Computed design notes: an antibody Fv against RlpA

The target is the endolytic peptidoglycan transglycosylase RlpA, a bacterial protein.

Target sequence: MTFPLRWLWWLPVVLLVQSCSSDPVPPVAPAAPNVTVQGMASYYGARHHGRKTASGERFNKDALTAAHRTLPFGTRVRVTNLNNRKSVIVRINDRGPYARGRIIDLSEQAARELNMIRQGVARVELERLE

Starting antibody, heavy and light variable domains, each chain numbered sequentially: VH: EVQLQESGPSLVKPSQTLSLTCSVTGDSVTSRLWSWIRKFPGNKLEYMGYIDKFGDTYYHPSLKSRISITRDTSKNQYYLQLNSVTTEDTATYYCASDLDDVWGAGTTVTVSS VL: DIVLTQSPATLSVTPGDSVSLSCRASQSVGIMLHWYQQKSHESPRLLIKYASTLQSGIPSRFSGSGSGTDFTLSINSVETEDFGMYFCQQDNNDLVTFGGGTKLEIK

Predicted structure:
Amino acid sequence: MTFPLRWLWWLPVVLLVQSCSSDPVPPVAPAAPNVTVQGMASYYGARHHGRKTASGERFNKDALTAAHRTLPFGTRVRVTNLNNRKSVIVRINDRGPYARGRIIDLSEQAARELNMIRQGVARVELERLE
Amino acid sequence: EVQLQESGPSLVKPSQTLSLTCSVTGDSVTSRLWSWIRKFPGNKLEYMGYIDKFGDTYYHPSLKSRISITRDTSKNQYYLQLNSVTTEDTATYYCASDLDDVWGAGTTVTVSS
Amino acid sequence: DIVLTQSPATLSVTPGDSVSLSCRASQSVGIMLHWYQQKSHESPRLLIKYASTLQSGIPSRFSGSGSGTDFTLSINSVETEDFGMYFCQQDNNDLVTFGGGTKLEIK
């Protein structure tokens, strides 16, 4: 296993995102209001409190906010922990995470409402609300 | 390889403070969530609380008025302090990252006058 | 508090028997239920996370099932090394709780 695998790993992720809308699974016509995405969530905590986010807003660990790679800042997202079915609504105010399989980094308060602090990570489903 | 080792007194008098140290090797004390768990005589386990990788703590409600969990990043250690102990605090105390299956060997503490 | 009730309290078996240990939660915990083994004079050992995920290094004779409130740990063909205490644990909220345990002992 070689450098092409590492480069292809990044490239297939990008290509899959760009082309995965054509997945051969019997497609349901996209329903705009109910598009959901699954992946791993983590959270960032108190030592980041007060630091500037990519939106320019200062991170508040007690606010219901999150980082996402591409969603517009201000977007509201319902995050559901698939292990316990708890959910929370967060507002996107930051960029990241960039590790493969990680799709959102939550504020500490959001992670606490999902009961994922002890586990550190959780499998989640994201539903864009607006 | 991550290893944990408890240290502290084996005998504490009622009304005193129990203080235990967990020494962490093979990982930083700030890299994950660390717990204190105790086993009573009769094989009952109690989750006492944790300190997370950011230094925030959680405590079992029955202990909240008398428990403290802290850490020292320069020594790579975290600590349990349990105030106003009674004979009902006699137990084997474990430091752990239990969901990663990392446990200390346990230290038995007897509270007796 | 989420109470975990384990049954039976003691299970006496001969090596080679297959057994099931029950853990019942007082309210739903989804799959936030984990199983530990503790042998005499040893620290606990994680067998299964999230109801059914067998941990690395644990023999395949161990398996877990269930969700919500009813959970089972199964041991196919018990070996002499399997005797000891078995605990379930839930962490579906900040108040982590353990069951009272099942003692697996030789008949």

The structures and binding effects described here were all calculated by models; none was measured in a laboratory.

1. The first variant carries two light-chain changes, Tyr50Leu and Asp91Ser. In the parent, which here is the starting antibody, light Tyr50 in CDR-L2 lies against target Asn83. Light Asp91 in CDR-L3 does more: it forms a salt bridge with target Arg118 and hydrogen-bonds to target Gln119 through both its side chain and its backbone. The variant is predicted to destabilize the complex by a large margin, so the parent stays. The model places the variant too uncertainly for its new contacts to be read. A likely reason is that serine has no charge to pair with Arg118, but the two changes cannot be separated.

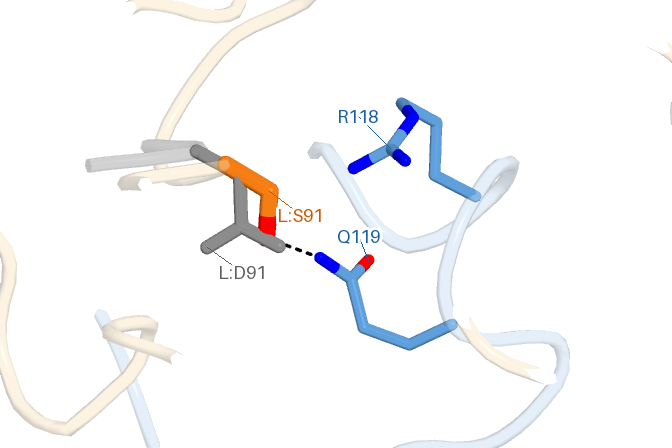
Light Asp91Ser beside target Arg118 and Gln119, with the old side chain gray, the new one orange and the target's residues blue. Each close-up shows one of several predicted models, with close polar atoms joined by dashes; the description keeps to bonds found in a majority of the models.

2. Next come heavy Phe54Asp and light Val96Trp. Heavy Phe54, in CDR-H2, rests its ring on target Tyr43, Tyr44 and Gly45. Light Val96, in CDR-L3, is a small greasy contact against target Arg118. By the model, this variant is less likely to bind, a plain loss rather than a drastic one, and the parent is kept. Its pose is not reliable enough to show what replaces the old contacts. Aspartate has neither the ring nor the oiliness that suits the two target tyrosines, which may account for part of the loss; tryptophan's much greater bulk at 96 may add to it.

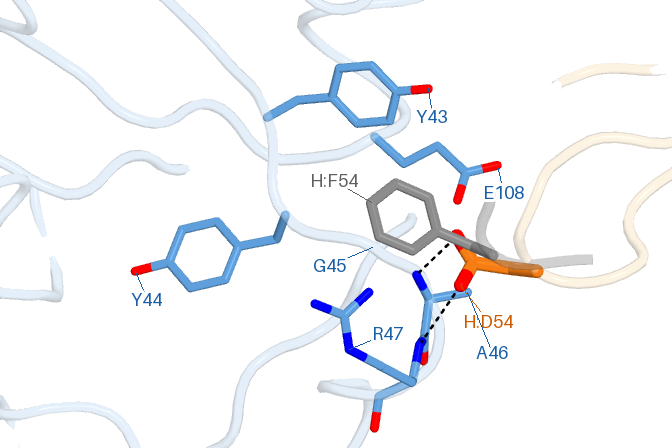
Heavy Phe54Asp, drawn with target Tyr43, Tyr44, Gly45, Ala46, Arg47 and Glu108.

3. Two heavy-chain changes are made together: Tyr50Leu in CDR-H2 and Leu99His in CDR-H3. Tyr50 covers target Ile117 and Arg118, and Leu99 also sits against Arg118. The modelled interaction gets much weaker, and the starting antibody remains the parent. No dependable pose is available for the variant. One plausible factor is the loss of the tyrosine ring, which can cover both an oily isoleucine and the flat end of an arginine; histidine at 99 is also more polar than the leucine it replaces. The share of each is unknown.

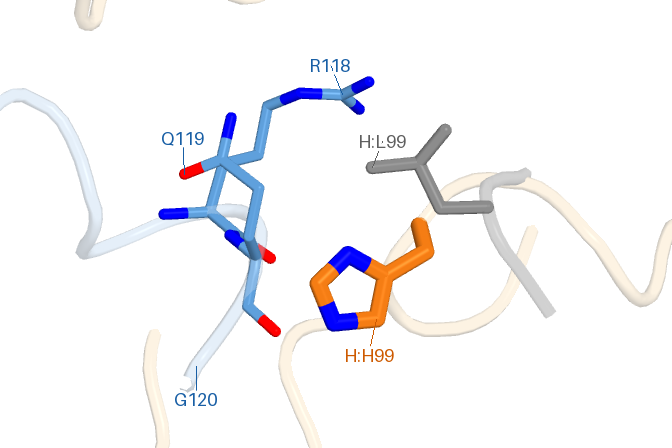
Heavy Leu99His laid onto the earlier design's pose, near target Arg118, Gln119 and Gly120.

4. This variant combines heavy Leu99Ser with light Asn92Trp. Leu99 is the same CDR-H3 contact with target Arg118. Light Asn92, in CDR-L3, hydrogen-bonds to target Asn84 with its side chain and to target Asn115 with its backbone. The pair is predicted to bind far worse, and it is set aside. Again the variant's own contacts cannot be read with confidence. Tryptophan is large and mostly nonpolar, so it is probably a poor substitute for a small amide among polar asparagines, while serine gives up most of leucine's greasy surface.

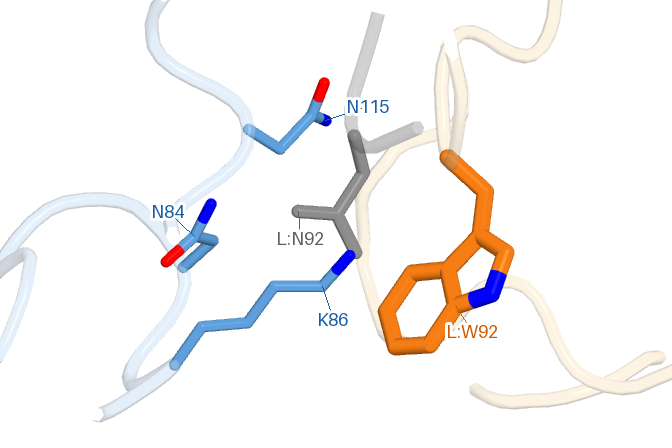
Light Asn92Trp, with target Asn84, Lys86 and Asn115.

5. Both changes now fall in CDR-L3 of the light chain: Asp91Gly and Asp94Ser. Asp91 holds target Arg118 and Gln119 as described above, and Asp94 forms a salt bridge with target Arg112. Removing the two acids is predicted to diminish binding severely, so the parent is unchanged. The variant has no trustworthy pose, but the simplest inference is electrostatic: two negative charges that faced two target arginines are gone. The test does not say which acid matters more.

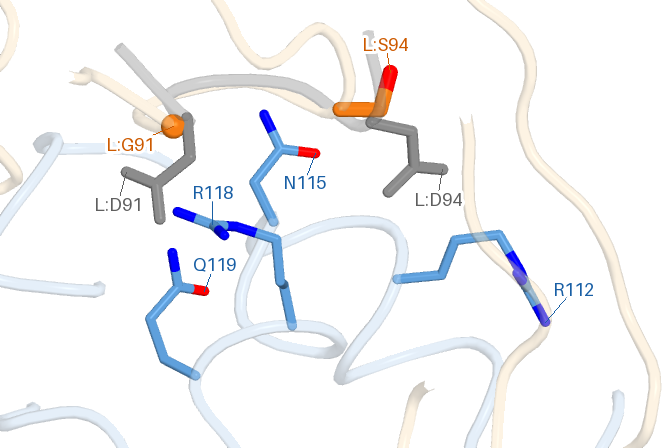
Light Asp91Gly and Asp94Ser, with target Arg112, Asn115, Arg118 and Gln119.

6. Here heavy Asp98Asn is paired with light Met32Asp. Heavy Asp98, in CDR-H3, has a salt bridge with target Arg118. Light Met32, in CDR-L1, lies against target Asn83 and Gln119. This variant is predicted to bind better, a clear gain, and it becomes the new parent. Heavy Asn98 now hydrogen-bonds to the backbone of target Gln119. Light Asp32 hydrogen-bonds to target Asn84 and Asn115 and forms a salt bridge with target Lys86. Heavy Lys53 also picks up a hydrogen bond to target Ser42, although it sits near the like-charged Arg102. An acid seems better suited than methionine to this polar, positively charged patch, though the gain belongs to the pair.

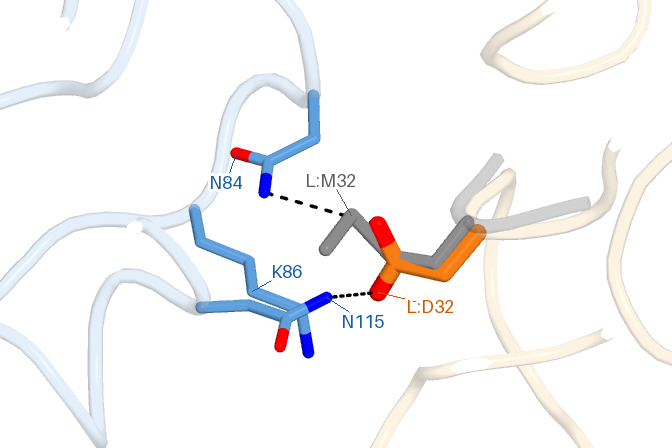
Light Met32Asp, with the old binder laid onto the new pose, beside target Asn84, Lys86 and Asn115.

7. Starting from that new parent, the light chain takes Asp32Val and Asp94Ala. Asp32 contributes the contacts just described with target Asn84, Asn115 and Lys86; Asp94 pairs with target Arg112. By the model, the variant is much less likely to bind, and the parent from paragraph 6 is retained. Its pose is uncertain. Valine and alanine are both uncharged and cannot replace salt bridges to a lysine and an arginine, which is a reasonable explanation for the result, without dividing the blame.

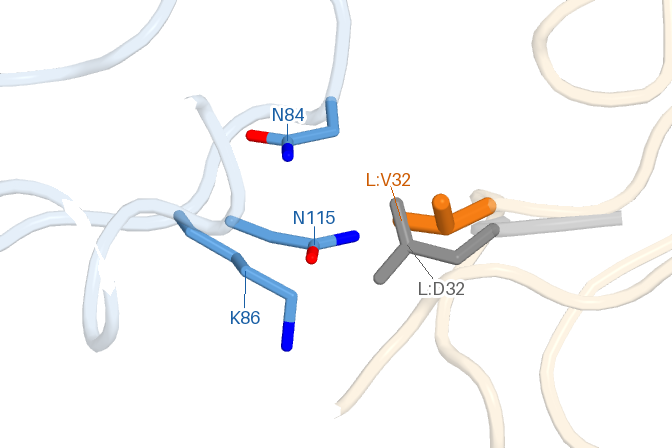
Light Asp32Val laid onto the earlier design's pose, with target Asn84, Lys86 and Asn115.

8. The changes are heavy Lys53Arg, in CDR-H2, and light Asn92Asp, in CDR-L3. In the current parent, Lys53 hydrogen-bonds to target Ser42 but lies close to target Arg102, and Asn92 hydrogen-bonds to target Lys86. The variant is predicted to stabilize the complex, again by a clear step, and is carried forward as the parent. Heavy Arg53 keeps Ser42 and adds both contact with target Gly120 and a hydrogen bond to its backbone. Light Asp92 forms a salt bridge with Lys86, while light Asp32 gives up its own. Arginine's longer, more versatile side chain and the acid's charge both look favorable, but they were tried only together.

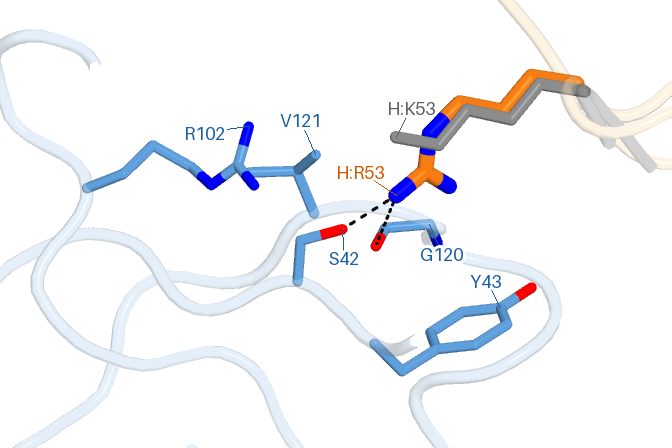
Heavy Lys53Arg, with target Ser42, Tyr43, Arg102, Gly120 and Val121.

9. Heavy Asp100Pro and light Ile31Ser are introduced next. Heavy Asp100, in CDR-H3, forms a salt bridge with target Arg118; light Ile31, in CDR-L1, lies against target Asn84. The modelled interaction gets much stronger, and this variant becomes the parent. Heavy Pro100 has only slight contact with Arg118, and heavy Tyr50 and Leu99 lose their side-chain contacts there. On the light chain, Ser31 hydrogen-bonds to the backbone of Asn84, Asp32 regains its salt bridge with target Lys86, and Asp91 gains a hydrogen bond to target Asn115. A polar serine plausibly suits Asn84 better than isoleucine does. The contacts do not explain why losing the Asp100 salt bridge is tolerated.

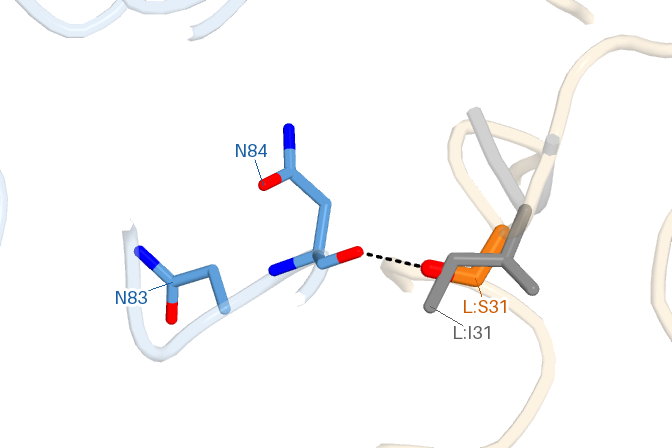
Light Ile31Ser, with target Asn83 and Asn84.

10. From this parent, heavy Phe54His is combined with light Asp32Asn. Phe54 still covers target Tyr43, Tyr44 and Gly45, while Asp32 touches Asn84 and Asn115 and pairs with Lys86. The result is predicted to bind far worse, so the parent stands. Histidine keeps the contacts of Phe54 and even adds a hydrogen bond to the backbone of Tyr43. Asn32, however, has no salt bridge with Lys86 and no hydrogen bond to Asn115, and heavy Tyr47 loses its contacts with target Arg118. The missing negative charge at light 32 is a likely contributor, though histidine's part is not isolated.

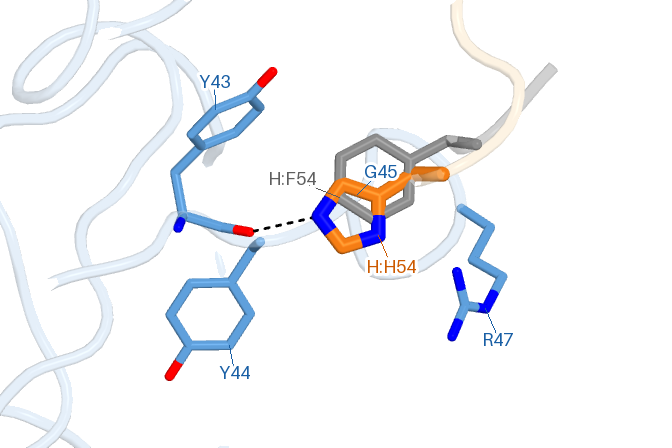
Heavy Phe54His, with target Tyr43, Tyr44, Gly45 and Arg47.

11. Heavy Phe54Tyr and light Asn93Asp form the next variant. Phe54 has the contacts already given. Light Asn93, in CDR-L3, touches target Arg112, Asn115 and Ile117, with a side-chain hydrogen bond to the backbone of Arg112 and a backbone hydrogen bond to Asn115. The model expects a large loss of binding, and the change is not kept. Tyr54 retains the Phe54 contacts and gains a hydrogen bond to the Tyr43 backbone. Asp93 is left with one backbone hydrogen bond, to target Arg118. New salt bridges from light Asp91 to Arg118 and light Asp92 to Lys86 do not offset the damage; the loss of Asn93's broad set of contacts may be part of it.

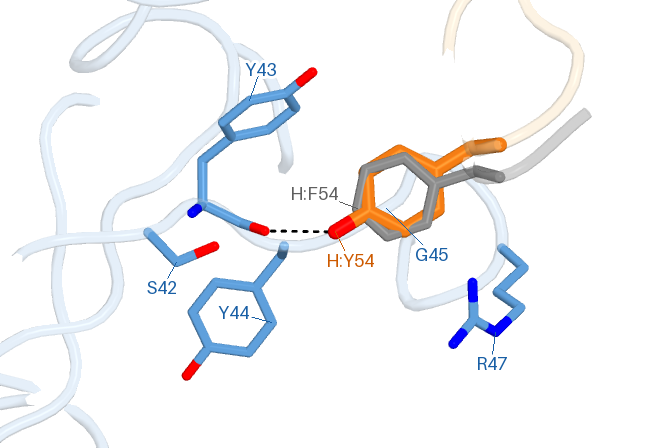
Heavy Phe54Tyr, with target Ser42, Tyr43, Tyr44, Gly45 and Arg47.

12. The variant has heavy Leu99Val and light Asp92Met. In this parent, Leu99 hydrogen-bonds to target Arg118 through its backbone, and Asp92 has only light contact with target Asn115. Binding is predicted to be greatly diminished, leaving the parent in place. Val99 keeps just a slight contact with Arg118, and Met92 grazes Lys86, Asn115 and Arg118. Light Asp91 and Asp94 gain salt bridges with Arg118, but heavy Tyr47 and Asn98 lose their hydrogen bonds to it. Methionine removes a negative charge near Lys86, which may hurt; the listed contacts do not settle the matter.

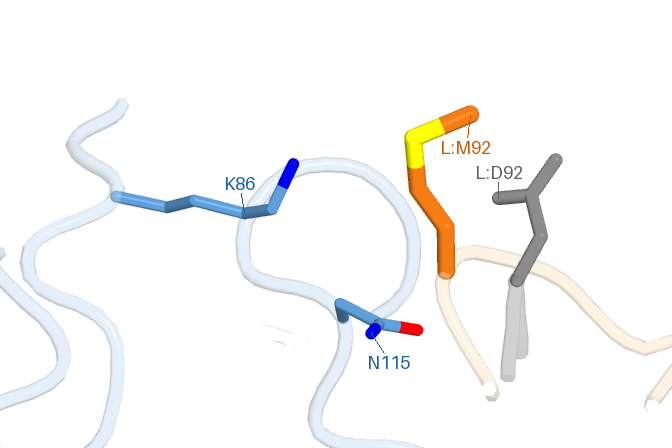
Light Asp92Met, with target Lys86 and Asn115.

13. Two heavy-chain changes follow, Phe54Leu and Leu99Pro. Phe54 lies over target Tyr43, Tyr44 and Gly45, and Leu99 offers its backbone hydrogen bond to target Arg118. The variant is predicted to destabilize the complex strongly, and the parent is unchanged. No reliable pose shows the new arrangement. Leucine is still greasy but lacks an aromatic ring to set against the tyrosines, and proline's rigidity may disturb the backbone at 99. Either could contribute.

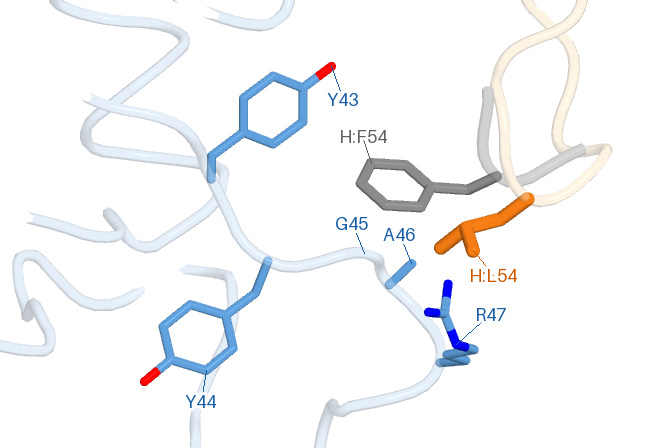
Heavy Phe54Leu laid onto the earlier design's pose, with target Tyr43, Tyr44, Gly45, Ala46 and Arg47.

14. On the light chain, Ser31Gly is joined with Val96Glu. Ser31 hydrogen-bonds to the backbone of target Asn84, and Val96 sits against target Arg118. By the model, this variant is far less likely to bind, so it is dropped. Gly31 makes only faint contact with Asn84. Glu96 still touches Arg118 and adds a salt bridge to it, yet the heavy Asn98 backbone hydrogen bond to the same arginine disappears. Glycine has no side chain to replace serine's hydrogen bond, a likely cost; evidently the extra salt bridge does not rescue the prediction.

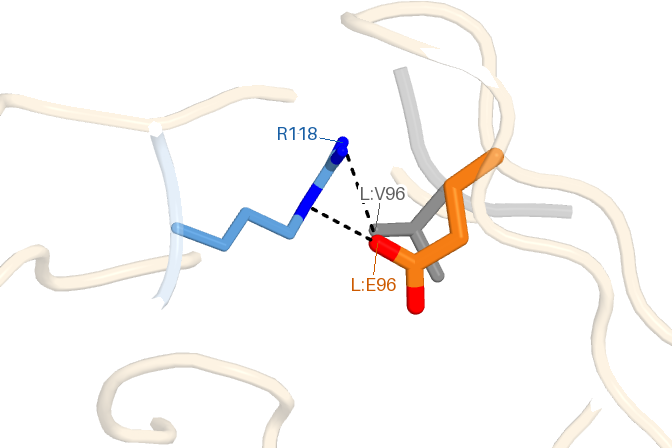
Light Val96Glu, with target Arg118.

15. Light Asp32Ser and Tyr50Lys are tried together. Asp32 binds target Asn84, Asn115 and Lys86 as before, while Tyr50 lies against target Asn83 and hydrogen-bonds to target Gln119. The modelled interaction gets much weaker, and the parent from paragraph 9 is kept. Ser32 has only slight contact with the two asparagines and none of the Lys86 salt bridge; Lys50 only skims Asn83. Heavy Tyr47 also loses Arg118, and heavy Arg53 loses Ser42. Swapping an acid for a neutral residue, and adding a positive charge nearby, probably suits this lysine-bearing surface poorly.

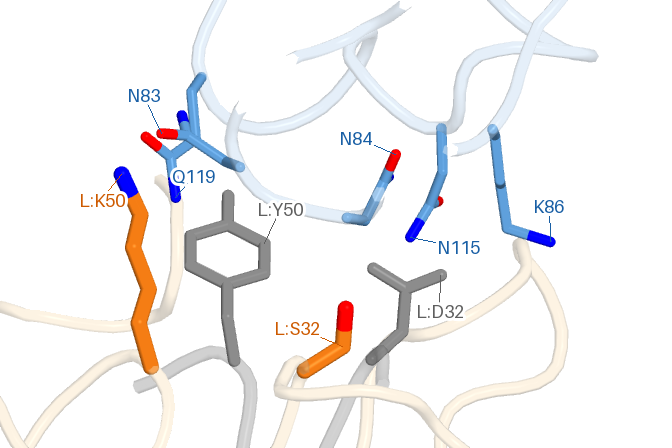
Light Asp32Ser and Tyr50Lys, with target Asn83, Asn84, Lys86, Asn115 and Gln119.

The best design overall is the parent set in paragraph 9, which differs from the start by heavy Lys53Arg, Asp98Asn and Asp100Pro and light Ile31Ser, Met32Asp and Asn92Asp: VH: EVQLQESGPSLVKPSQTLSLTCSVTGDSVTSRLWSWIRKFPGNKLEYMGYIDRFGDTYYHPSLKSRISITRDTSKNQYYLQLNSVTTEDTATYYCASNLPDVWGAGTTVTVSS VL: DIVLTQSPATLSVTPGDSVSLSCRASQSVGSDLHWYQQKSHESPRLLIKYASTLQSGIPSRFSGSGSGTDFTLSINSVETEDFGMYFCQQDDNDLVTFGGGTKLEIK

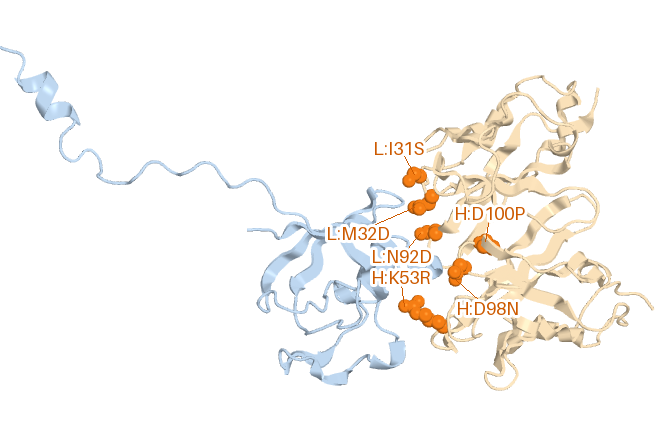
The whole final complex, target pale blue and binder pale orange, with the side chains that differ from the start as orange spheres.

What the predictions favor is a binder that matches a polar, largely basic surface with acids on the light chain and a greasy aromatic ring on the heavy chain. Light position 32 has the most consistent pattern: aspartate arrives with a gain, and valine, asparagine and serine all come with large losses. It appears to want a negative charge facing target Lys86, Asn84 and Asn115. Light 91 and 94 also favor aspartate, near Arg118 and Arg112, since every neutral replacement tried there accompanies a large loss. At light 92, aspartate comes with a gain, while tryptophan and methionine come with losses. Light 31 seems to favor a small polar side chain such as serine, which can reach the Asn84 backbone.

On the heavy chain, position 54 favors phenylalanine against Tyr43, Tyr44 and Gly45. Aspartate, leucine, histidine and tyrosine all appear in weaker variants, even though the last two keep its contacts, so the reason is not fully clear. Arginine at 53 goes with improvement, reaching Ser42 and Gly120. Leucine at 99 and tyrosine at 50 are best left alone on this evidence, as is tyrosine at light 50.

The predictions also warn against counting salt bridges. The design improves while heavy Asp98 and Asp100 give up theirs to Arg118, and light Glu96 gains one in a much weaker variant. Things to avoid are neutral replacements for the light-chain acids, bulky side chains at light 92, and added positive charge near Lys86. Because every variant changes two residues at once, these lessons about single positions remain inferences, strongest where several different replacements point the same way.